A binder for this site on the Tat pathway signal sequence domain protein from Hyphomicrobiales had to handle two kinds of chemistry at once. The target's strands presented a largely hydrophobic surface to be covered, while the neighbouring loops carried acidic side chains and backbone groups that are costly to bury without polar partners.

Target sequence: MKLFASAAVALFALSQPLMAQEAASTDAETTSDAPAPAGLSISLNSLETTENGCKLTFVVDNELAETIESLQTEVALFNAEGVVDRLTMLDFLTLPAGKKRVRQFELPGQTCDALGGLLLNDIKVCEAGGADCMANLTTDSKAGIPFDG

Starting design, a helical minibinder of 82 residues: SEEEKKEELEYLFKLIRIYYKIAKKEKDPDRAELYFENMLKIVEEFERRGGKGFDGKPMSKEEKEKFLKEVKEYIERMERKR

Here is the predicted structure of the unmutated complex.
Amino acid sequence: MKLFASAAVALFALSQPLMAQEAASTDAETTSDAPAPAGLSISLNSLETTENGCKLTFVVDNELAETIESLQTEVALFNAEGVVDRLTMLDFLTLPAGKKRVRQFELPGQTCDALGGLLLNDIKVCEAGGADCMANLTTDSKAGIPFDG
Amino acid sequence: SEEEKKEELEYLFKLIRIYYKIAKKEKDPDRAELYFENMLKIVEEFERRGGKGFDGKPMSKEEKEKFLKEVKEYIERMERKR
């Protein structure tokens, strides 16, 4: 039927975004984060400008064998011009083995559009039964600015 | 005071390392160059205040040249990928 051929061509045209998705997946793989490692993953999930400043929401996934009793990190904040605006300590608290936790921090006096990126510069405290938290760390961002680690 | 001066120099040195780390992770060559330029400004200020390199001495001509060479090589690699 001629109509089936025309419909198949249109569906093939729409299905070409799937080929682009595979290419995008390939590009994402070349940009580097290992899939689901057995380690510590910290994701910057969102930014929200509030009356008091910029609220950061992280999702922390502890897939180490040990509960992390305390995780304290030094994070560098970059402004939109790529200049370090401040270094701050983020305390992710207790992170049970095999669990995800949401941790939120508010940066006072600063709107979110003034942030250009974050770098997890150093882990100052990681009480995880001797596990090397920095060596097992991955970071990512879903919030529209980079979070490197 | 001498303690305040020492703390300021240590902070500047920490900033140098932070800019270096983020520049090396940056995939966009224009942003990587921006971070390296910011790093070099801090290196200049560090040295102007009497800052010293890894061995407790001012950064030698060789150390600065090595840094600049690494920056140049990184930028050239990123430009080839454009």
């Amino acid at each position: 039927m001629k109509l089936f051929a025309s419909a198949a061509v249109a569906l093939f045209a729409l299905s070409q975004p799937l080929m682009a998705q595979e290419a995008a997946s390939t590009d994402a793989e070349t940009t580097s984060d290992a899939p689901a490692p057995a380690g510590l993953s910290i994701s910057l999930n969102s930014l929200e400008t509030t009356e008091n400043g910029c609220k950061l929401t992280f999702v922390v996934d502890n897939e180490l064998a040990e509960t992390i009793e305390s995780l304290q990190t030094e994070v560098a904040l970059f402004n939109a011009e790529g200049v370090v605006d401040r270094l701050t300590m983020l305390d992710f608290l207790t992170l049970p083995a095999g669990k995800k936790r949401v941790r939120q921090f508010e940066l006072p006096g600063q709107t979110c559009d003034a942030l250009g990126g974050l770098l997890l510069n150093d882990i100052k405290v990681c009480e995880a039964g001797g596990a090397d938290c920095m060596a097992n760390l991955t970071t990512d961002s879903k919030a529209g600015i980079p979070f490197d680690g | 005071s001498e303690e305040e001066k020492k703390e300021e120099l240590e902070y500047l040195f920490k900033l140098i390392r932070i800019y270096y780390k983020i520049a090396k992770k940056e995939k966009d060559p224009d942003r990587a160059e921006l971070y390296f330029e910011n790093m070099l400004k801090i290196v200049e200020e560090f040295e102007r205040r009497g800052g010293k390199g890894f061995d407790g001495k001012p950064m030698s001509k060789e150390e600065k040249e090595k840094f600049l060479k690494e920056v140049k090589e990184y930028i050239e690699r990123m430009e080839r990928k454009r």

Every complex described here was modelled, and every outcome was predicted from those models rather than measured.

At the start, the binder's first helix lay across the target's F78, V84, L87 and L119, and its second helix reached the loop around target G82. Each mutant was made from the incumbent, the best design up to that point, and compared with it.

## Mutant 1: L15→W and K21→W

Together, L15→W and K21→W made the modelled interaction far weaker. In the first helix, L15 had rested against target V84, while K21 had lain along target L119 and hydrogen-bonded to N121. The mutant could not be placed reliably on the target. Crowding by tryptophan and loss of lysine's amino group were both plausible causes, but the paired changes could not be separated.

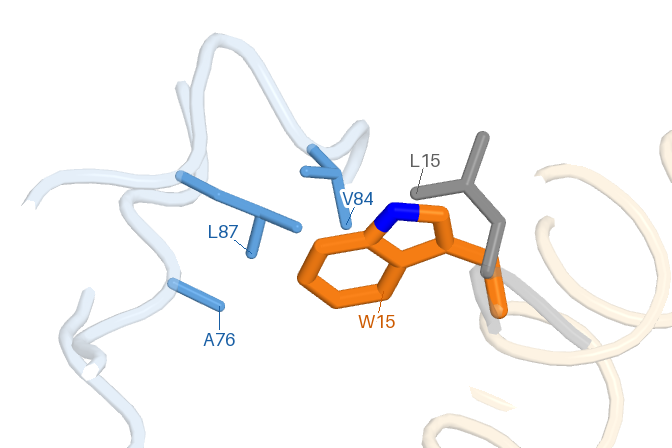
L15→W overlaid on the earlier pose, with the old side chain in gray, the new one in orange and target A76, V84 and L87 in blue. Throughout, dashed lines are the polar contacts of just the one model drawn; the discussion ignores those that don't recur across predictions.

## Mutant 2: L15→Y and N38→Q

The predicted interaction weakened greatly with L15→Y and N38→Q. Binder L15 had touched target V84, and N38, in the second helix, had hydrogen-bonded to the backbone of target G82. No dependable arrangement emerged afterwards. Glutamine keeps asparagine's amide but holds it farther out, which may have spoiled the bond, although the larger ring at position 15 could also have been responsible.

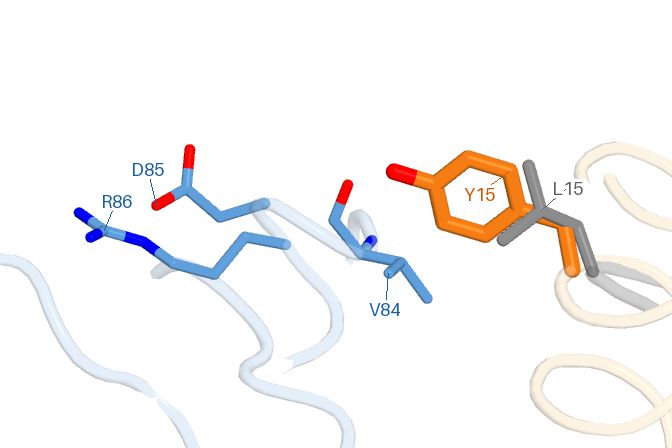
L15→Y superimposed on the earlier pose, near target V84, D85 and R86.

## Mutant 3: I22→E and K27→F

Combining I22→E with K27→F gave a much weaker modelled interaction. The first helix's I22 had sat against target F78, L119 and D148, whereas the binder's loop residue K27 had made no lasting contact. The mutant's position was uncertain. Suspicion fell on the glutamate, which would put a charge beside hydrophobic residues and another acid, but this pair alone could not establish that.

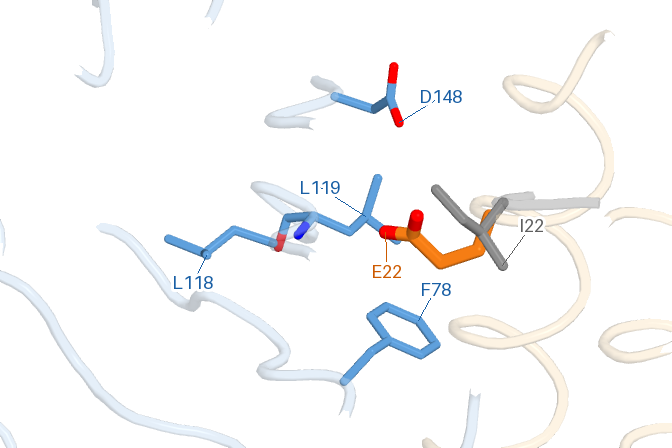
I22→E laid onto the earlier pose, among target F78, L118, L119 and D148.

## Mutant 4: I18→P

I18→P sharply weakened the computed interaction. From the middle of the first helix, isoleucine had reached target A76, F78, L87 and N121; proline kept only A76. Binder K21 also lost a hydrogen bond to target N121, although binder L15 gained contact with target L87. Proline offers less reach and lacks the backbone NH that a helix uses, so it probably harmed both packing and helical geometry.

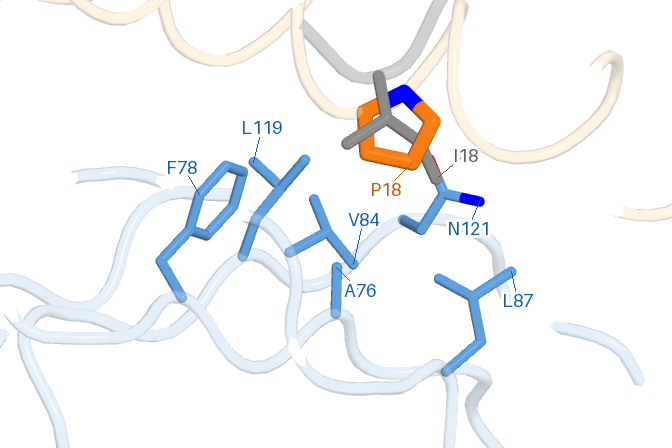
I18→P with target A76, F78, V84, L87, L119 and N121.

## Mutant 5: Y19→W

With Y19→W, the modelled interaction became far weaker. This first-helix tyrosine had packed against target F78, V83 and V84 and hydrogen-bonded to the V84 backbone. The tryptophan version found no convincing placement. Its wider ring and missing hydroxyl probably prevented it from combining packing and hydrogen bonding as tyrosine had.

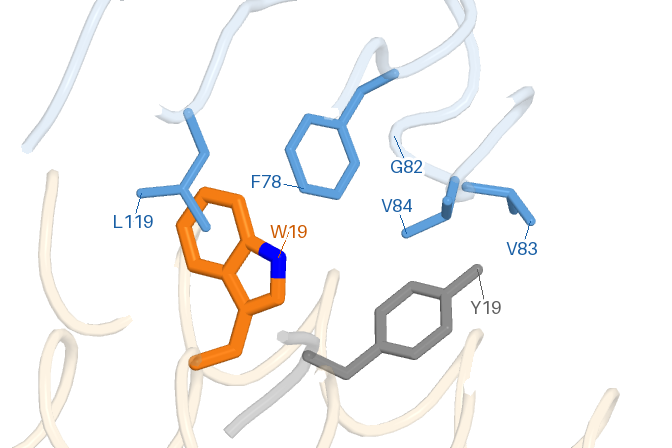
Y19→W beside target F78, G82, V83, V84 and L119.

## Mutant 6: G56→I

G56→I left the predicted interaction essentially unchanged. Neither residue at this binder loop position made sustained contact with the target, so the added hydrocarbon had no evident partner there. Binder I22 lost its contact with target L119, at no apparent cost. The change was not kept.

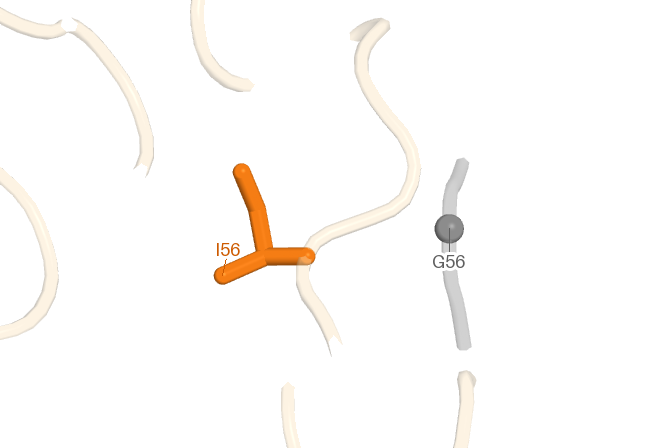
G56→I with the old binder laid onto the new pose and no target residue near enough to draw.

## Mutant 7: N38→T

A large weakening of the modelled interaction followed N38→T. Asparagine had linked the second helix to the backbone of target G82, while threonine made no persistent contact. Although polar, threonine is shorter and probably could not span the gap. Binder I22 also slipped off target L119, but that had been tolerated in mutant 6, making the missing hydrogen bond the likelier cause.

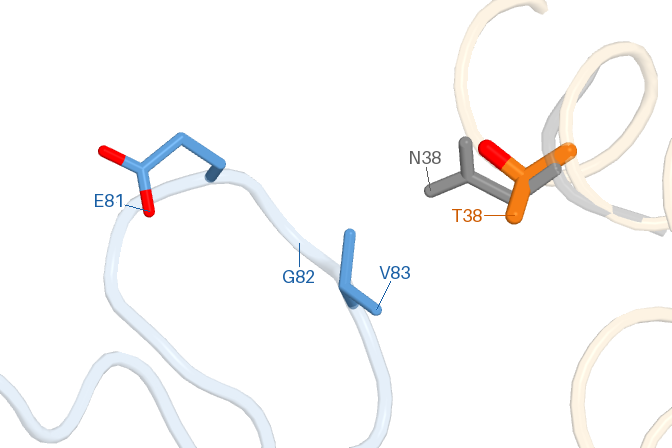
N38→T next to target E81, G82 and V83.

## Mutant 8: K14→F and I18→F

The changes K14→F and I18→F left the computed interaction much weaker. In the first helix, K14 had formed a salt bridge with target E74 and leaned on L87, while I18 had covered the adjoining strand surface. The new complex was too uncertain to interpret. Phenylalanine could not supply the charge at position 14 and may have been too broad at 18; either could have mattered.

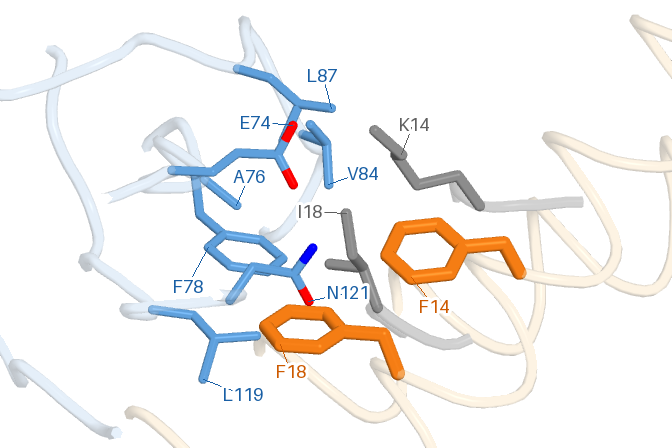
K14→F and I18→F overlaid on the earlier pose, with target residues including E74, F78, L87 and N121.

## Mutant 9: L34→K

The modelled interaction held about steady after L34→K. From the second helix, leucine had only grazed target E81 and G82, and lysine merely brushed E81. Placing a positive charge near an acid did not, by itself, produce a salt bridge. The starting design remained the incumbent.

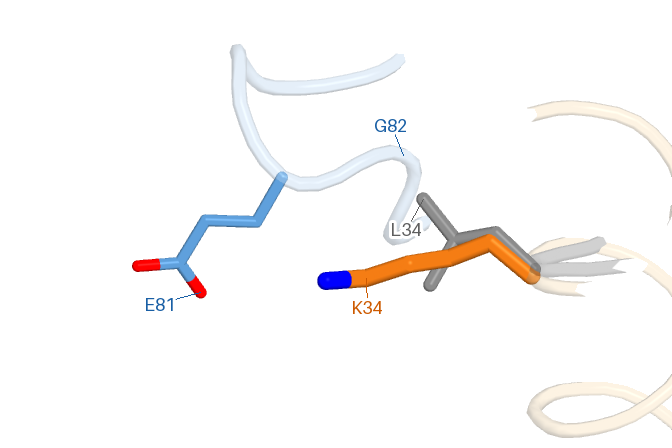
L34→K near target E81 and G82.

## Mutant 10: P58→G

P58→G made the modelled interaction stronger, and this mutant became the incumbent. The position lay in a binder loop and had no regular contact with the target before or after, so the contacts did not explain the gain. Glycine allows backbone shapes that proline forbids and might have let the binder settle differently, but that was conjecture.

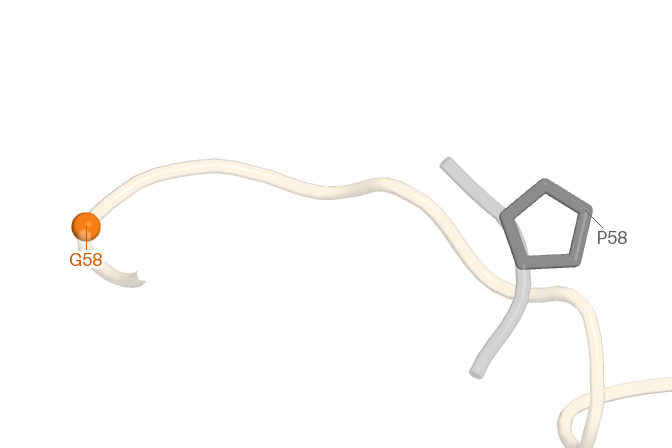
P58→G with the old binder superimposed on the new pose and no target residue within drawing range.

## Mutant 11: Y11→V and Y19→N

Against the new incumbent, Y11→V with Y19→N greatly weakened the predicted interaction. In the first helix, Y11 had only skimmed target L87, whereas Y19 had engaged target F78, V83 and V84, including the V84 backbone. No trustworthy placement resulted. Losing the ring and reach of Y19 seemed the more serious change, though valine's share was unknown.

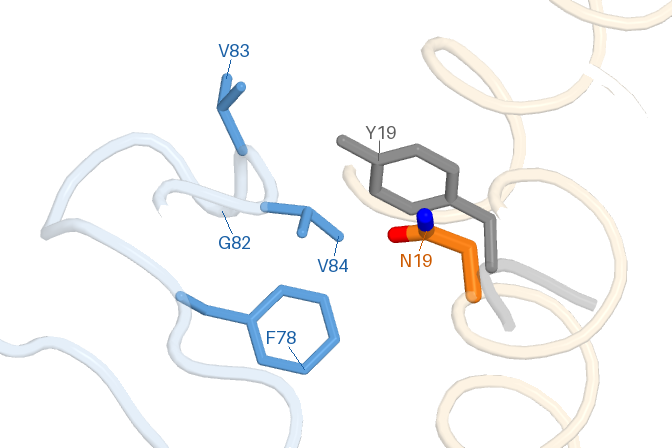
Y19→N laid onto the earlier pose, beside target F78, G82, V83 and V84.

## Mutant 12: I22→E

On its own, I22→E made the modelled interaction far weaker. Isoleucine had contacted target F78, L119 and D148, and the glutamate mutant had no well-defined position. This supported the suspicion from mutant 3, since the damage needed no change at binder position 27. A carboxylate here would probably lose its surrounding water against the hydrophobic patch and be repelled by target D148.

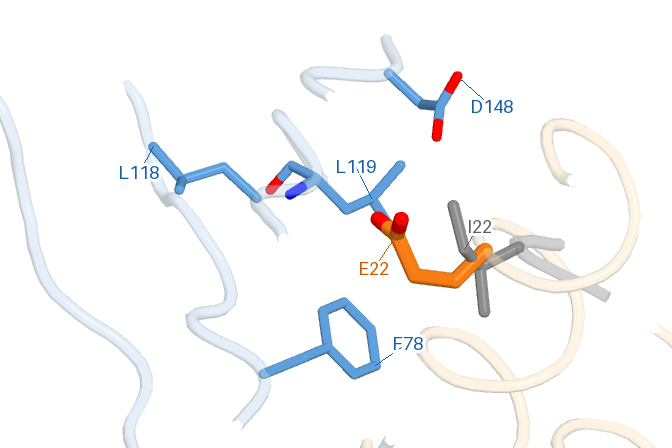
I22→E superimposed on the earlier pose, with target F78, L118, L119 and D148.

## Mutant 13: E26→T and L34→K

The computed interaction grew stronger with E26→T and L34→K, and both joined P58→G in the incumbent. The binder's loop residue E26 had held a negative charge near target D148; neutral threonine touched that residue only lightly. Binder K34 retained the contact that leucine had with target E81 and added a hydrogen bond to the A80 backbone. Binder K25 also came to rest against target G149.

Relief of repulsion and the new hydrogen bond were both reasonable explanations. L34→K had been neutral in the starting design, but E26→T was never tried alone, so the credit belonged to the pair.

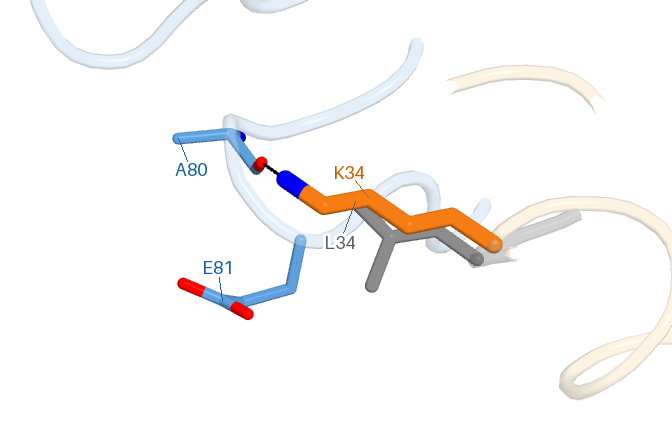
L34→K alongside target A80 and E81.

## Mutant 14: I22→M

I22→M produced a much weaker modelled interaction. Methionine touched target F78 and L119 just as isoleucine had, and binder I18 even gained contact with target A76 and L119. However, binder K25 stopped packing against target G149, and binder N38 lost a hydrogen bond it had by then formed with the backbone of target E81. The longer, unbranched side chain may have shifted the binder enough to disturb the edges of the interface.

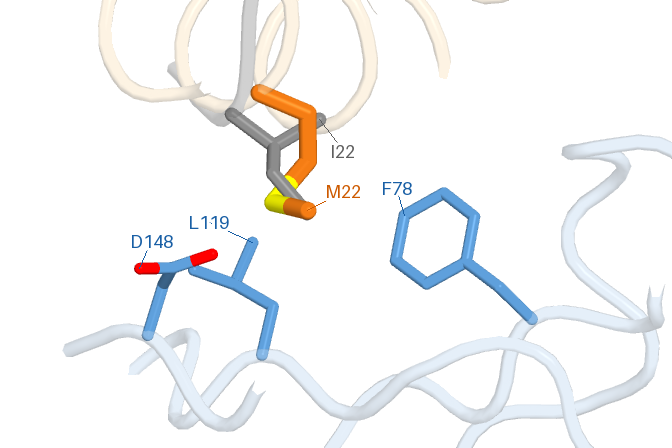
I22→M among target F78, L119 and D148.

## Mutant 15: I18→F

The predicted interaction was far weaker with I18→F alone. Isoleucine had fitted against target F78, L87 and N121, and its replacement left the binder without a credible placement. Since proline had also fared poorly, the position appeared to favor a moderately sized aliphatic side chain compatible with a helix. This change could have sufficed to explain mutant 8, leaving the effect of K14→F unresolved.

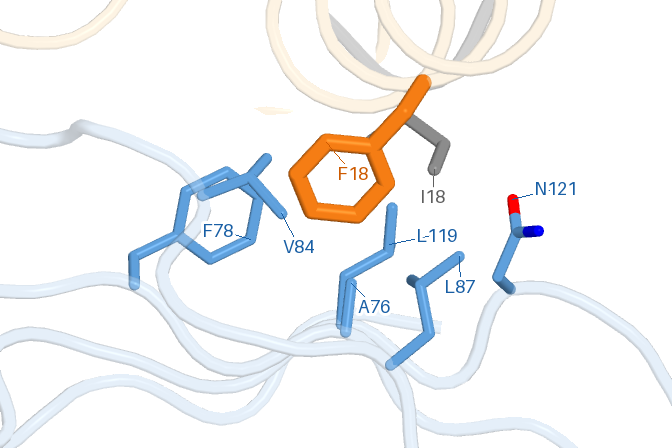
I18→F overlaid on the earlier pose, with target A76, F78, V84, L87, L119 and N121.

## Mutant 16: L15→F and K21→R

Pairing L15→F with K21→R weakened the modelled interaction severely. Phenylalanine kept leucine's contact with target V84 and added L87. Arginine preserved the hydrogen bonding to target N121 but lay against that residue instead of L119, and binder R31 lost contact with target P146. These modest rearrangements did not clearly explain so large a loss, and neither change was isolated.

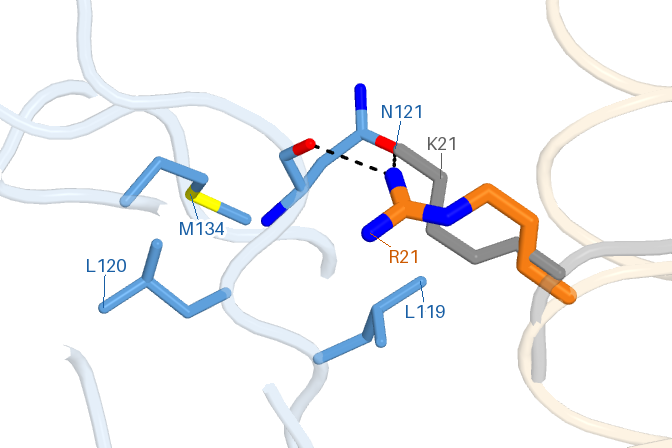
K21→R near target L119, L120, N121 and M134.

## Mutant 17: Y35→T

After Y35→T, the computed interaction was much weaker. Tyrosine had extended from the second helix to target F78 and G82, and threonine held neither. Binder K21, K25 and R31 lost contacts with target L119, G149 and G116, respectively. Extra packing by binder I18 and a salt bridge from binder R31 to target D148 did not compensate. The ring probably helped both to cover F78 and to seat the helices.

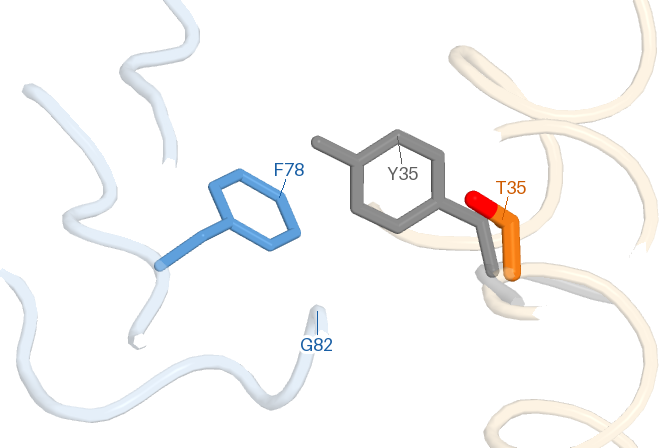
Y35→T facing target F78 and G82.

## Mutant 18: K34→L and I42→T

K34→L with I42→T made the modelled interaction weaker, so the incumbent stayed. The restored leucine still touched target E81 but could not make lysine's hydrogen bond to the A80 backbone. Binder R31 left target P146 and gained a bond to the N79 backbone. Position 42, also in the second helix, had no consistent target contact in either form. The lost lysine bond may have mattered, but threonine could also have unsettled the binder's own fold.

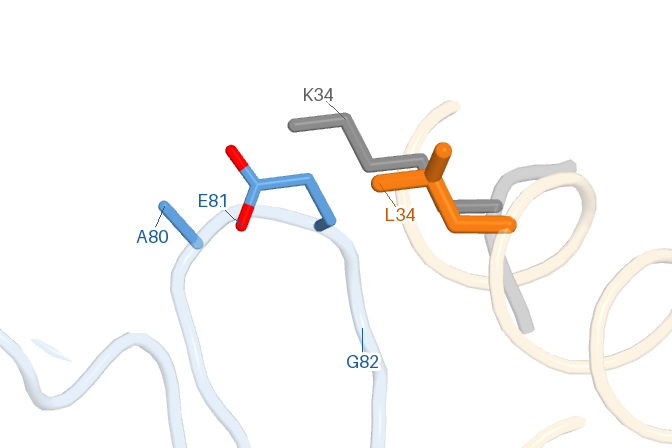
K34→L beside target A80, E81 and G82.

## The resulting design

The best design was mutant 13, which carried E26→T, L34→K and P58→G. Its modelled interaction was far stronger than that of the starting design, and its interface was predicted with confidence.

Final sequence: SEEEKKEELEYLFKLIRIYYKIAKKTKDPDRAEKYFENMLKIVEEFERRGGKGFDGKGMSKEEKEKFLKEVKEYIERMERKR

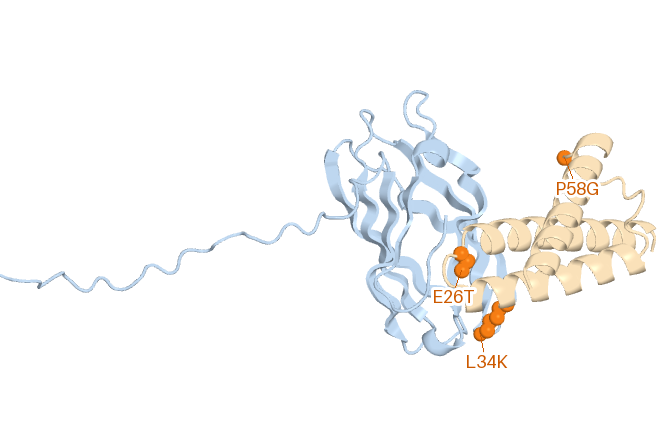
The whole final complex, with the target in pale blue, the binder in pale orange and the side chains that differ from the start as orange spheres.

The predictions favored preserving a closely fitted centre around target F78: branched aliphatic side chains at binder I18 and I22, a ring with hydrogen-bonding ability at Y19, and another ring at Y35. They also favored the binder's N38 amide, which reached the backbone of target E81 and G82. Binder K14, L15 and K21 supplied a charge for target E74, packing for V84 and hydrogen bonding for N121, respectively, though each was changed only in combination.

Around that centre, the models preferred neutral T26 near target D148 together with K34 at the backbone of target A80, and glycine at binder position 58. They disfavored proline or phenylalanine at binder position 18, tryptophan at 19, an acid or even methionine at 22, and short threonine at 35 or 38. Being hydrophobic or polar was not enough at these positions: predicted binding appeared to depend on the shape and reach of each side chain.